# Tuning a minibinder against the LigA subunit of LigAB

A protein surface that mixes greasy and charged side chains asks a binder to cover the first kind without stranding the second. The site studied here, on the LigA subunit of the aromatic-ring opening dioxygenase LigAB from Alcaligenaceae, posed that problem: its mostly helical face set tryptophan, tyrosines and methionines beside glutamates, arginine and lysine. All structures and binding outcomes below were computed, not measured.

Target sequence: MRETDVTQFLIDITRGQLKQAYAEDSQQVIAASPLSEAMRAAVREQDIAALWLAGVSPMALLYFARLCGWSMERYYACIGEAELTKADQAGSVSEARREPLQKRR

Starting binder, 84 residues: SDEDARDFLLQVEMFIDNPDVDPEAALIHIRRENGDPEYYRTFTIIVRAIKAKNLERVFYALSQSDLPPEIIARLEAAVRKLEQ

A model of the two together, with the target as the first chain:
């Protein structure tokens, strides 16, 4: 499953042929989708961070967040936290764990 | 492209209309959506100038950009709402 397939699914449910069906029964539309189970779970749970980190198109994700009733403040805070967590795992957290010099002897 | 310019414009207008949005997250969002370095640089200047309440700098940045004139006019109109 490629990230472009998830992007296309989000376009289909927000602005495309699945829009009405998703509004009527979102769980059925997700279950019938060709998405991986991980991506189905992310859509089902409105896991915006997971979708962002999977490489979904930003505009498709923005429209999905709005469909889910998210404020723009909440949406951008979620994106920012996901990027901070990614950057911290890449290196800066390990420096923060360095203990101050202590008497060892 | 025209789509890239419209996406850029929409994101600037959304930032103007939602002043509590985290500017760093908005910059990350536009960079991934639009790979054109000029749009990202222009957006960065505008966002930081708006947060500093320096609208003169926003108009100057727009005057120096390569954006289409009709997009610049829409951005200027949106920024002028902040003066009211």
């Amino acid at each position: 499953m490629r990230e472009t397939d998830v992007t296309q699914f989000l376009i289909d449910i927000t602005r495309g042929q699945l829009k009405q069906a998703y509004a009527e029964d979102s769980q059925q539309v997700i279950a019938a989708s060709p998405l991986s189970e991980a991506m189905r779970a992310a859509v089902r749970e409105q896991d915006i961070a997971a979708l962002w980190l999977a490489g979904v198109s930003p505009m498709a994700l923005l429209y999905f967040a709005r469909l889910c009733g998210w404020s723009m403040e909440r949406y951008y805070a979620c994106i920012g936290e996901a990027e901070l967590t990614k950057a911290d795992q890449a290196g800066s957290v390990s420096e923060a764990r360095r203990e101050p010099l202590q008497k060892r002897r | 492209s025209d789509e890239d310019a419209r996406d850029f414009l929409l994101q600037v207008e959304m930032f103007i209309d939602n002043p509590d949005v985290d500017p760093e997250a908005a910059l990350i969002h536009i960079r991934r959506e639009n790979g054109d370095p000029e749009y990202y640089r222009t957006f960065t200047i505008i966002v930081r100038a708006i947060k500093a309440k320096n609208l003169e700098r926003v108009f100057y940045a727009l005057s120096q950009s390569d954006l289409p004139p009709e997009i610049i006019a829409r951005l200027e109109a949106a920024v002028r709402k902040l003066e009211q």

The binder met the site with its first two helices and the loop between them. Each round made one or two swaps in the template, the best design up to that point.

## Round 1: Met14Ala

The binder carrying Met14Ala underperformed the template in predicted binding and was set aside. From helix 1, Met14 had rested against the target's Leu62 and Met72, whereas the variant could not be placed reliably. Alanine was probably too short to cover that nonpolar patch.

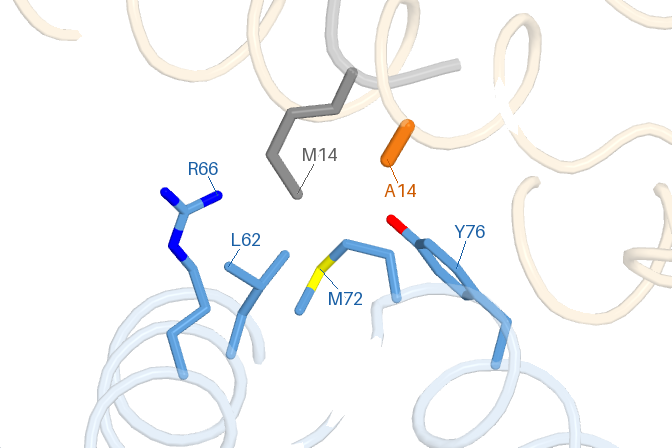
Met14Ala near the target's Leu62, Arg66, Met72 and Tyr76, with the old side chain gray, the new one orange and target residues blue. Dashes in these pictures mark polar contacts in a single prediction; the text goes by what most predictions agree on, which may be fewer bonds.

## Round 2: Asp20Gly/Glu33His

Benchmarked against the template, Asp20Gly/Glu33His ranked higher for predicted binding and replaced it. In the loop, Asp20 had sat against the target's like-charged Glu73, which glycine only grazed. In helix 2, Glu33 had touched the target's Pro58 and Met59 and hydrogen-bonded to Ser57 and the Met59 backbone. Histidine kept just the Met59 packing, and the binder's Met14 lost Leu62. Relief of charge repulsion may have outweighed these losses, but neither swap was tested alone.

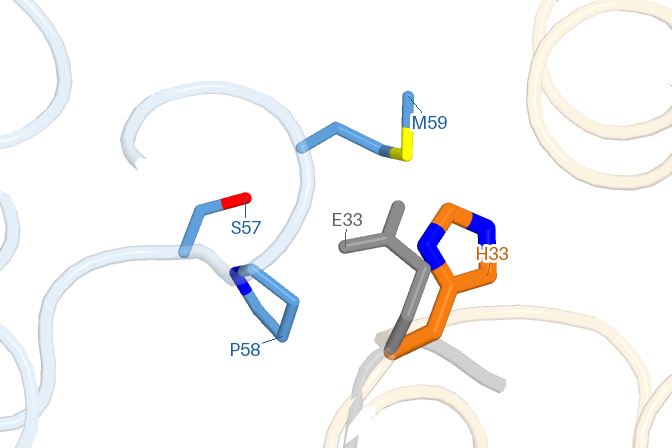
Glu33His beside the target's Ser57, Pro58 and Met59.

## Round 3: Pro19Asp

The computed affinity of Pro19Asp came out ahead, making it the new template. Both proline and aspartate at this loop position only brushed the target's Glu73, so the contacts did not explain the gain.

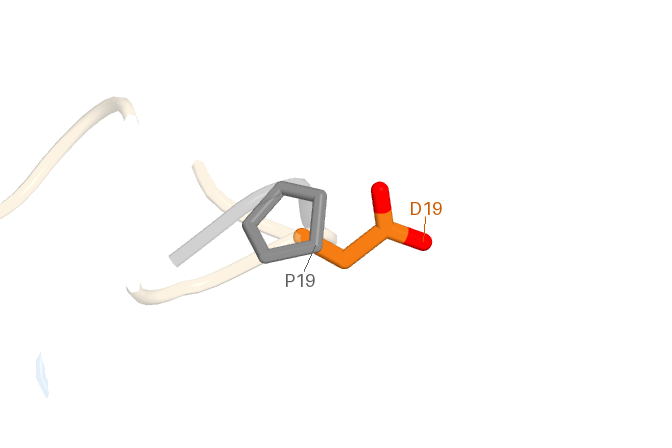
Pro19Asp, with no target residue near enough to draw.

## Round 4: Asp19Pro/Lys51Ala

Asp19Pro/Lys51Ala weakened predicted affinity and was dropped. Position 19 lost its faint touch on the target's Glu73, while position 51, in helix 3, made no lasting target contact as either residue.

Elsewhere, the binder's Met14 gained the target's Arg66, and its Arg32 hydrogen-bonded to the Val56 backbone. However, its Ile28 left Trp52, and its His33 left Pro58 and Met59. The binder seemed to have shifted, though this round could not say which swap was responsible.

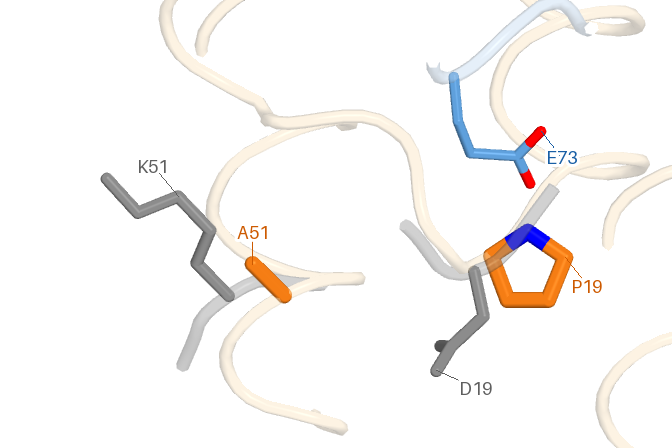
Asp19Pro/Lys51Ala, shown with the target's Glu73.

## Round 5: Lys51Ala

The binder bearing Lys51Ala alone was predicted to hold the target far less well than the template, and its placement was uncertain. Since Lys51 had no stable target contact to lose, any role was probably indirect, perhaps in the binder's fold or overall charge.

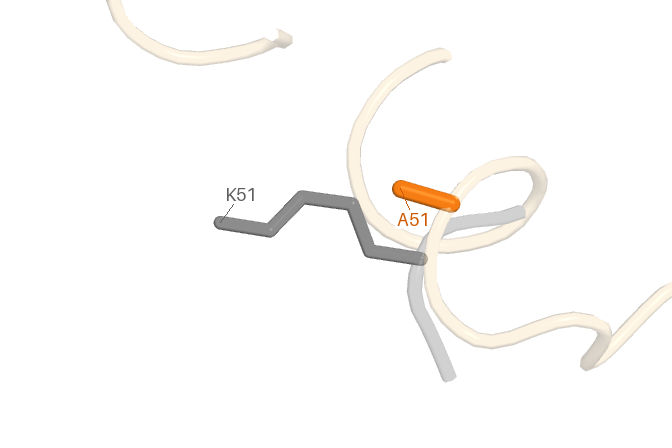
Lys51Ala laid onto the earlier design's pose, with no target residue in drawing range.

## Round 6: Ala26Val

The outcome of Ala26Val was a large loss of predicted binding. Valine, like alanine, lay against the target's Tyr76, but the binder's His29 lost contact with Trp52. A branched side chain here may have pushed helix 2 out of its close fit.

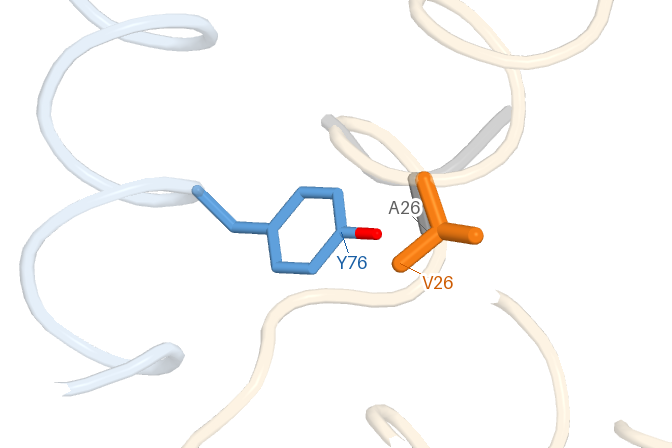
Ala26Val against the target's Tyr76.

## Round 7: Gly20Asp/Val21Leu

With Gly20Asp/Val21Leu, the binder fell far short of the template in modelled binding. Gly20 had skimmed the target's Glu73, and Val21 had nestled among Met72, Glu73 and Tyr76. The variant had no dependable pose. Renewed repulsion from aspartate or crowding by leucine could each have contributed.

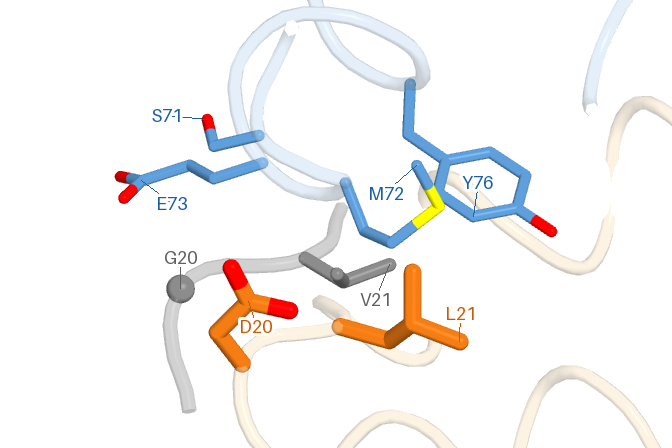
Gly20Asp/Val21Leu near the target's Ser71, Met72, Glu73 and Tyr76.

## Round 8: His29Ala

Compared with the template, His29Ala ranked far lower for predicted binding, with no trustworthy placement. From helix 2, His29 had reached among the target's Trp52, Pro58, Leu62, Tyr75 and Tyr76, hydrogen-bonding to Tyr75 and the Pro58 backbone. A histidine ring can both fill an aromatic pocket and satisfy polar groups within it, and alanine presumably did neither.

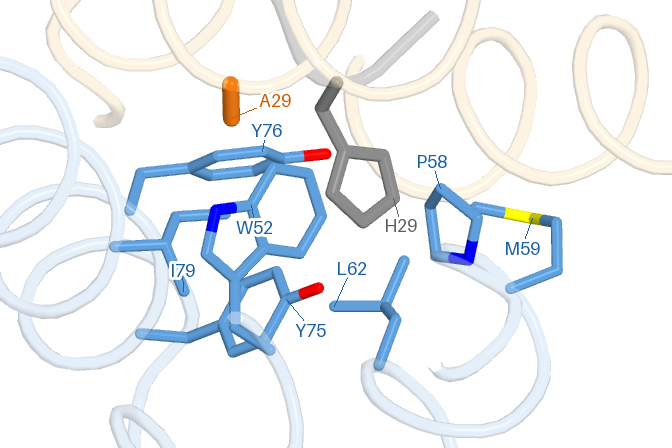
His29Ala among the target's Trp52, Pro58, Leu62, Tyr75 and Tyr76.

## Round 9: Gln11Met/Ala25Thr

The predicted affinity of Gln11Met/Ala25Thr came out far behind. Gln11 in helix 1 had touched the target's Met59, and Ala25 in helix 2 had touched Tyr76. The variant's position was too uncertain to read new contacts. Threonine may have crowded the tyrosine, but the two swaps could not be separated.

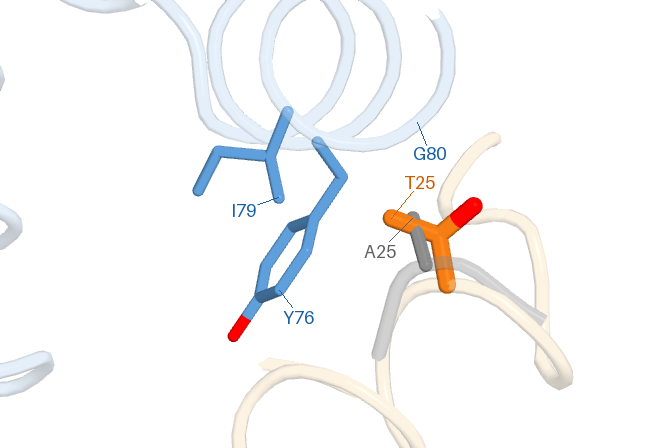
Ala25Thr near the target's Tyr76, Ile79 and Gly80.

## Round 10: Leu9Ala

Leu9Ala improved predicted affinity and was carried forward. Neither side chain at this helix 1 position stayed in touch with the target, so the contacts offered no explanation. A subtle change within the binder was one possibility.

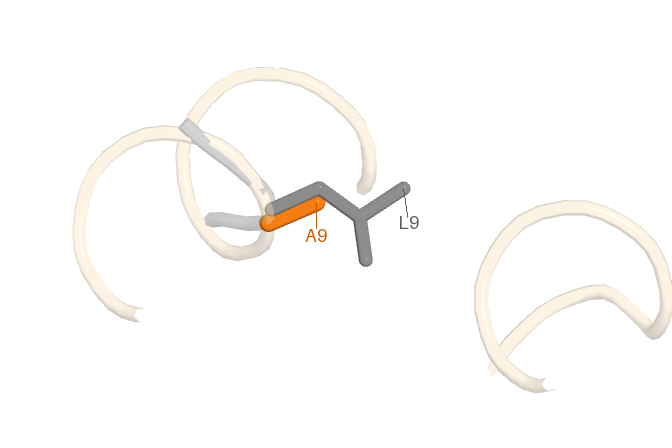
Leu9Ala, with no target residue close enough to show.

## Round 11: Asp7Phe/Arg32Phe

The binder bearing Asp7Phe/Arg32Phe was expected to stick far more weakly than the template, and no convincing pose emerged. Asp7 in helix 1 had leaned on the target's Met59. Arg32 in helix 2 had lain along the target's Trp52 and Pro58, hydrogen-bonded to the Trp52 backbone and formed a salt bridge with Glu83, despite the nearby positive Lys86. Phenylalanine could supply neither polar interaction, a plausible cost, although the swap at position 7 may also have mattered.

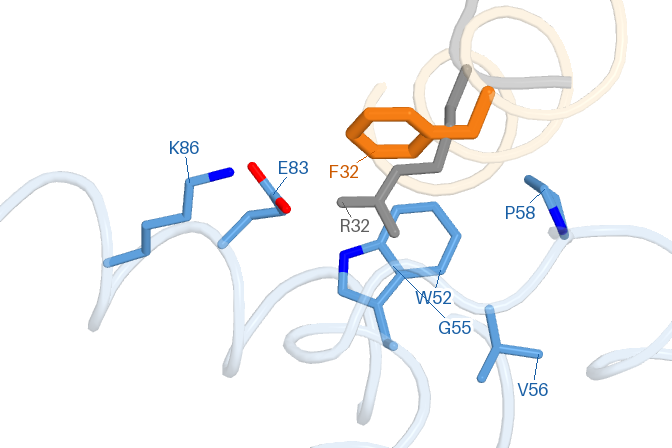
Arg32Phe laid onto the earlier design's pose, near the target's Trp52, Pro58, Glu83 and Lys86.

## Round 12: Lys51Ala

The outcome of Lys51Ala, now in the template containing Ala9, was again a large predicted loss. The lysine still lay outside the interface, and the variant again lacked a reliable pose. The repeat supported an indirect role without identifying it.

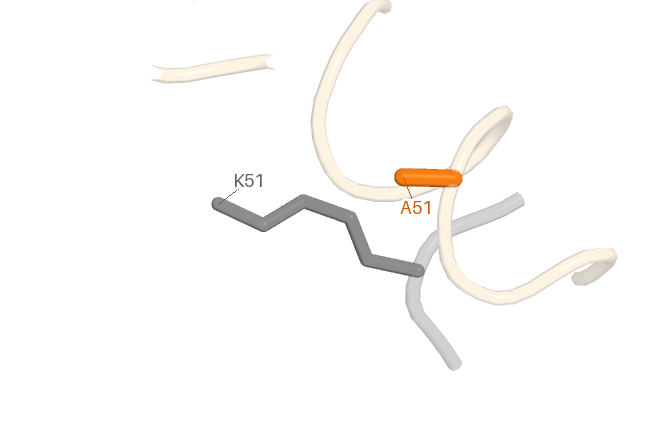
Lys51Ala, with no target residue near enough to appear.

## Round 13: Asp19Pro

The binder carrying Asp19Pro roughly matched the template in predicted binding, so aspartate stayed. Both residues only grazed the target's Glu73. The advantage seen in round 3 was therefore either fragile or dependent on the rest of the sequence.

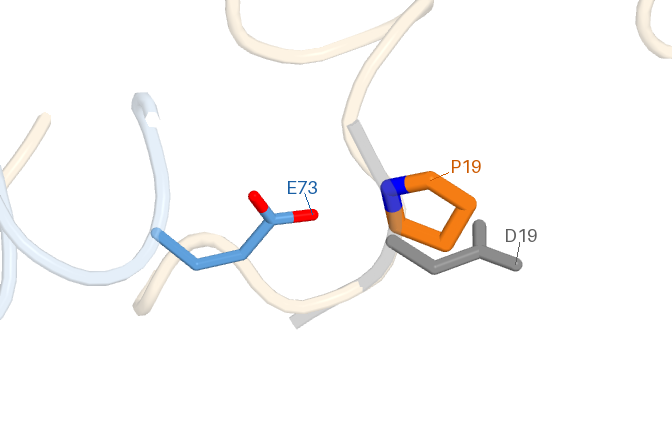
Asp19Pro beside the target's Glu73.

## Round 14: Asp22Gln/Ala26Gly

Set against the template, Asp22Gln/Ala26Gly ranked far lower for computed binding and could not be positioned with confidence. Asp22, in the loop, had made no persistent target contact, while Ala26 had met the target's Tyr76. Glycine removed that methyl group and tends to loosen helices, whereas an aspartate just before a helix can stabilize its first turn. Either swap might have done the damage.

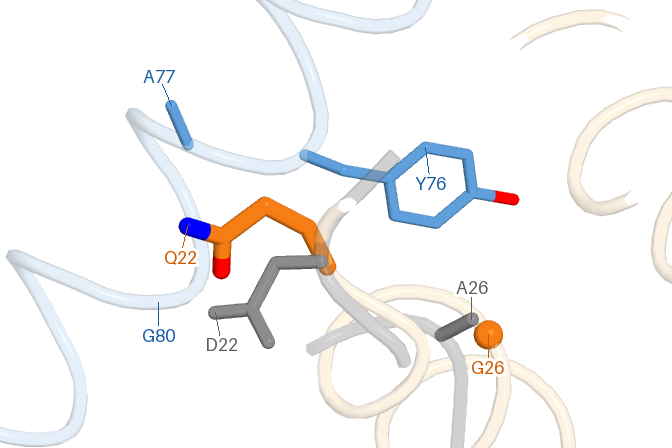
Asp22Gln/Ala26Gly laid onto the earlier design's pose, near the target's Tyr76, Ala77 and Gly80.

## Round 15: Ala25Asn

The modelled affinity of Ala25Asn came out far behind the template's. Asparagine still touched the target's Tyr76, and the binder's Met14 picked up Leu62 and Arg66, but its Ile28 lost Trp52. A larger, polar residue seemed to tilt helix 2 off its seat, consistent with the threonine variant in round 9.

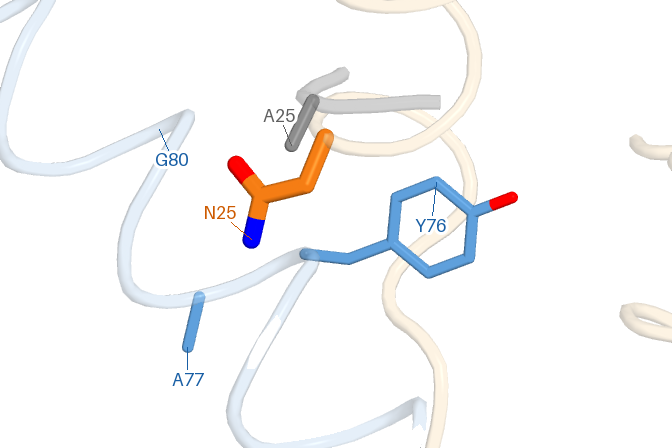
Ala25Asn beside the target's Tyr76, Ala77 and Gly80.

## Round 16: Val21Ala

Val21Ala sharply weakened predicted affinity and left the binding pose in doubt. Alanine probably underfilled the space that valine had occupied among the target's Met72, Glu73 and Tyr76. Together with the paired leucine swap in round 7, this suggested a narrow size preference.

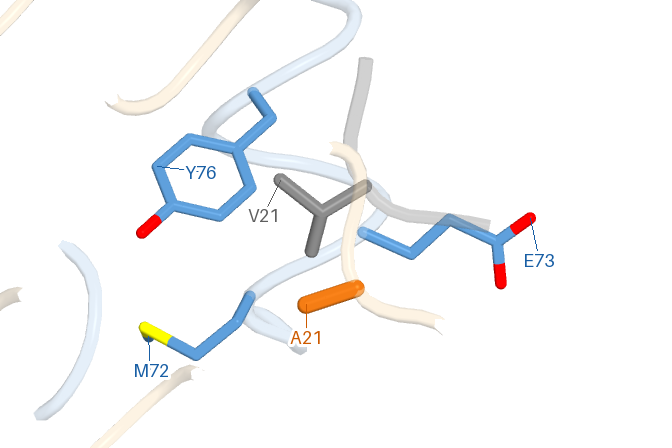
Val21Ala near the target's Met72, Glu73 and Tyr76.

## Round 17: Leu10Phe

The binder bearing Leu10Phe was predicted to stick about as well as the template, which was retained. Leu10 in helix 1 had touched the target's Met59 and Tyr63. Phenylalanine kept both and reached Leu62 and Arg66, while the binder's Val21 lost Glu73. The ring evidently fitted, but broader contact brought no computed benefit.

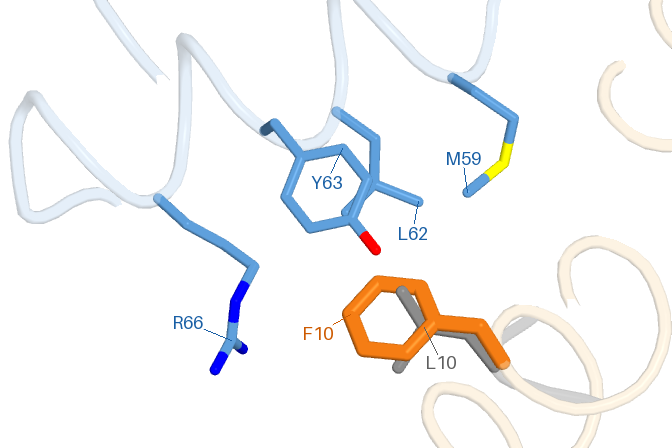
Leu10Phe among the target's Met59, Leu62, Tyr63 and Arg66.

## The resulting design

The best design, from round 10, carried Leu9Ala/Pro19Asp/Asp20Gly/Glu33His. It ranked far above the starting binder in predicted binding, and its interface was modelled with confidence.

Final sequence: SDEDARDFALQVEMFIDNDGVDPEAALIHIRRHNGDPEYYRTFTIIVRAIKAKNLERVFYALSQSDLPPEIIARLEAAVRKLEQ

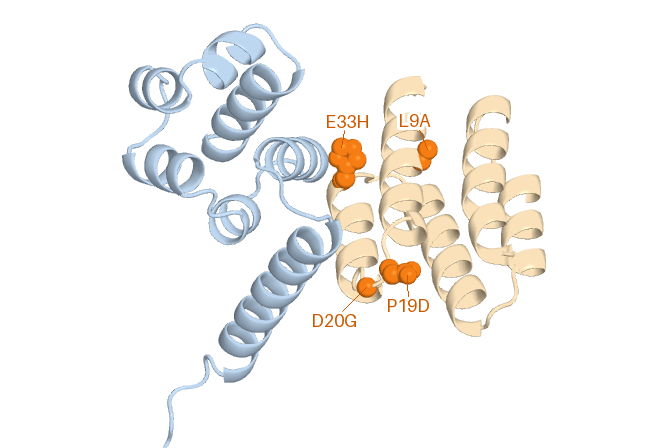
The final complex, with the target pale blue, the binder pale orange and side chains that differ from the start as orange spheres.

## What this target wanted

The predictions favored a closely seated helix 2, with the binder's His29 supplying a hydrogen-bonding ring in the pocket around the target's Trp52 and Tyr75. They favored small alanines at binder positions 25 and 26 against the target's Tyr76, and nonpolar bulk from Met14 and Val21 over its Met72. Binder position 10 accepted leucine or phenylalanine.

On the weaker evidence of paired swaps, they also favored the binder's Arg32 opposite the target's Glu83, glycine rather than an acid at position 20 near its Glu73, and His33 against its Met59. Away from the interface, they preferred the binder's Ala9 and Lys51 for reasons the contacts did not reveal.

The changes to avoid, by these predictions, were trimming binder residues 14, 21, 29 or 51 to alanine and enlarging residues 25 or 26.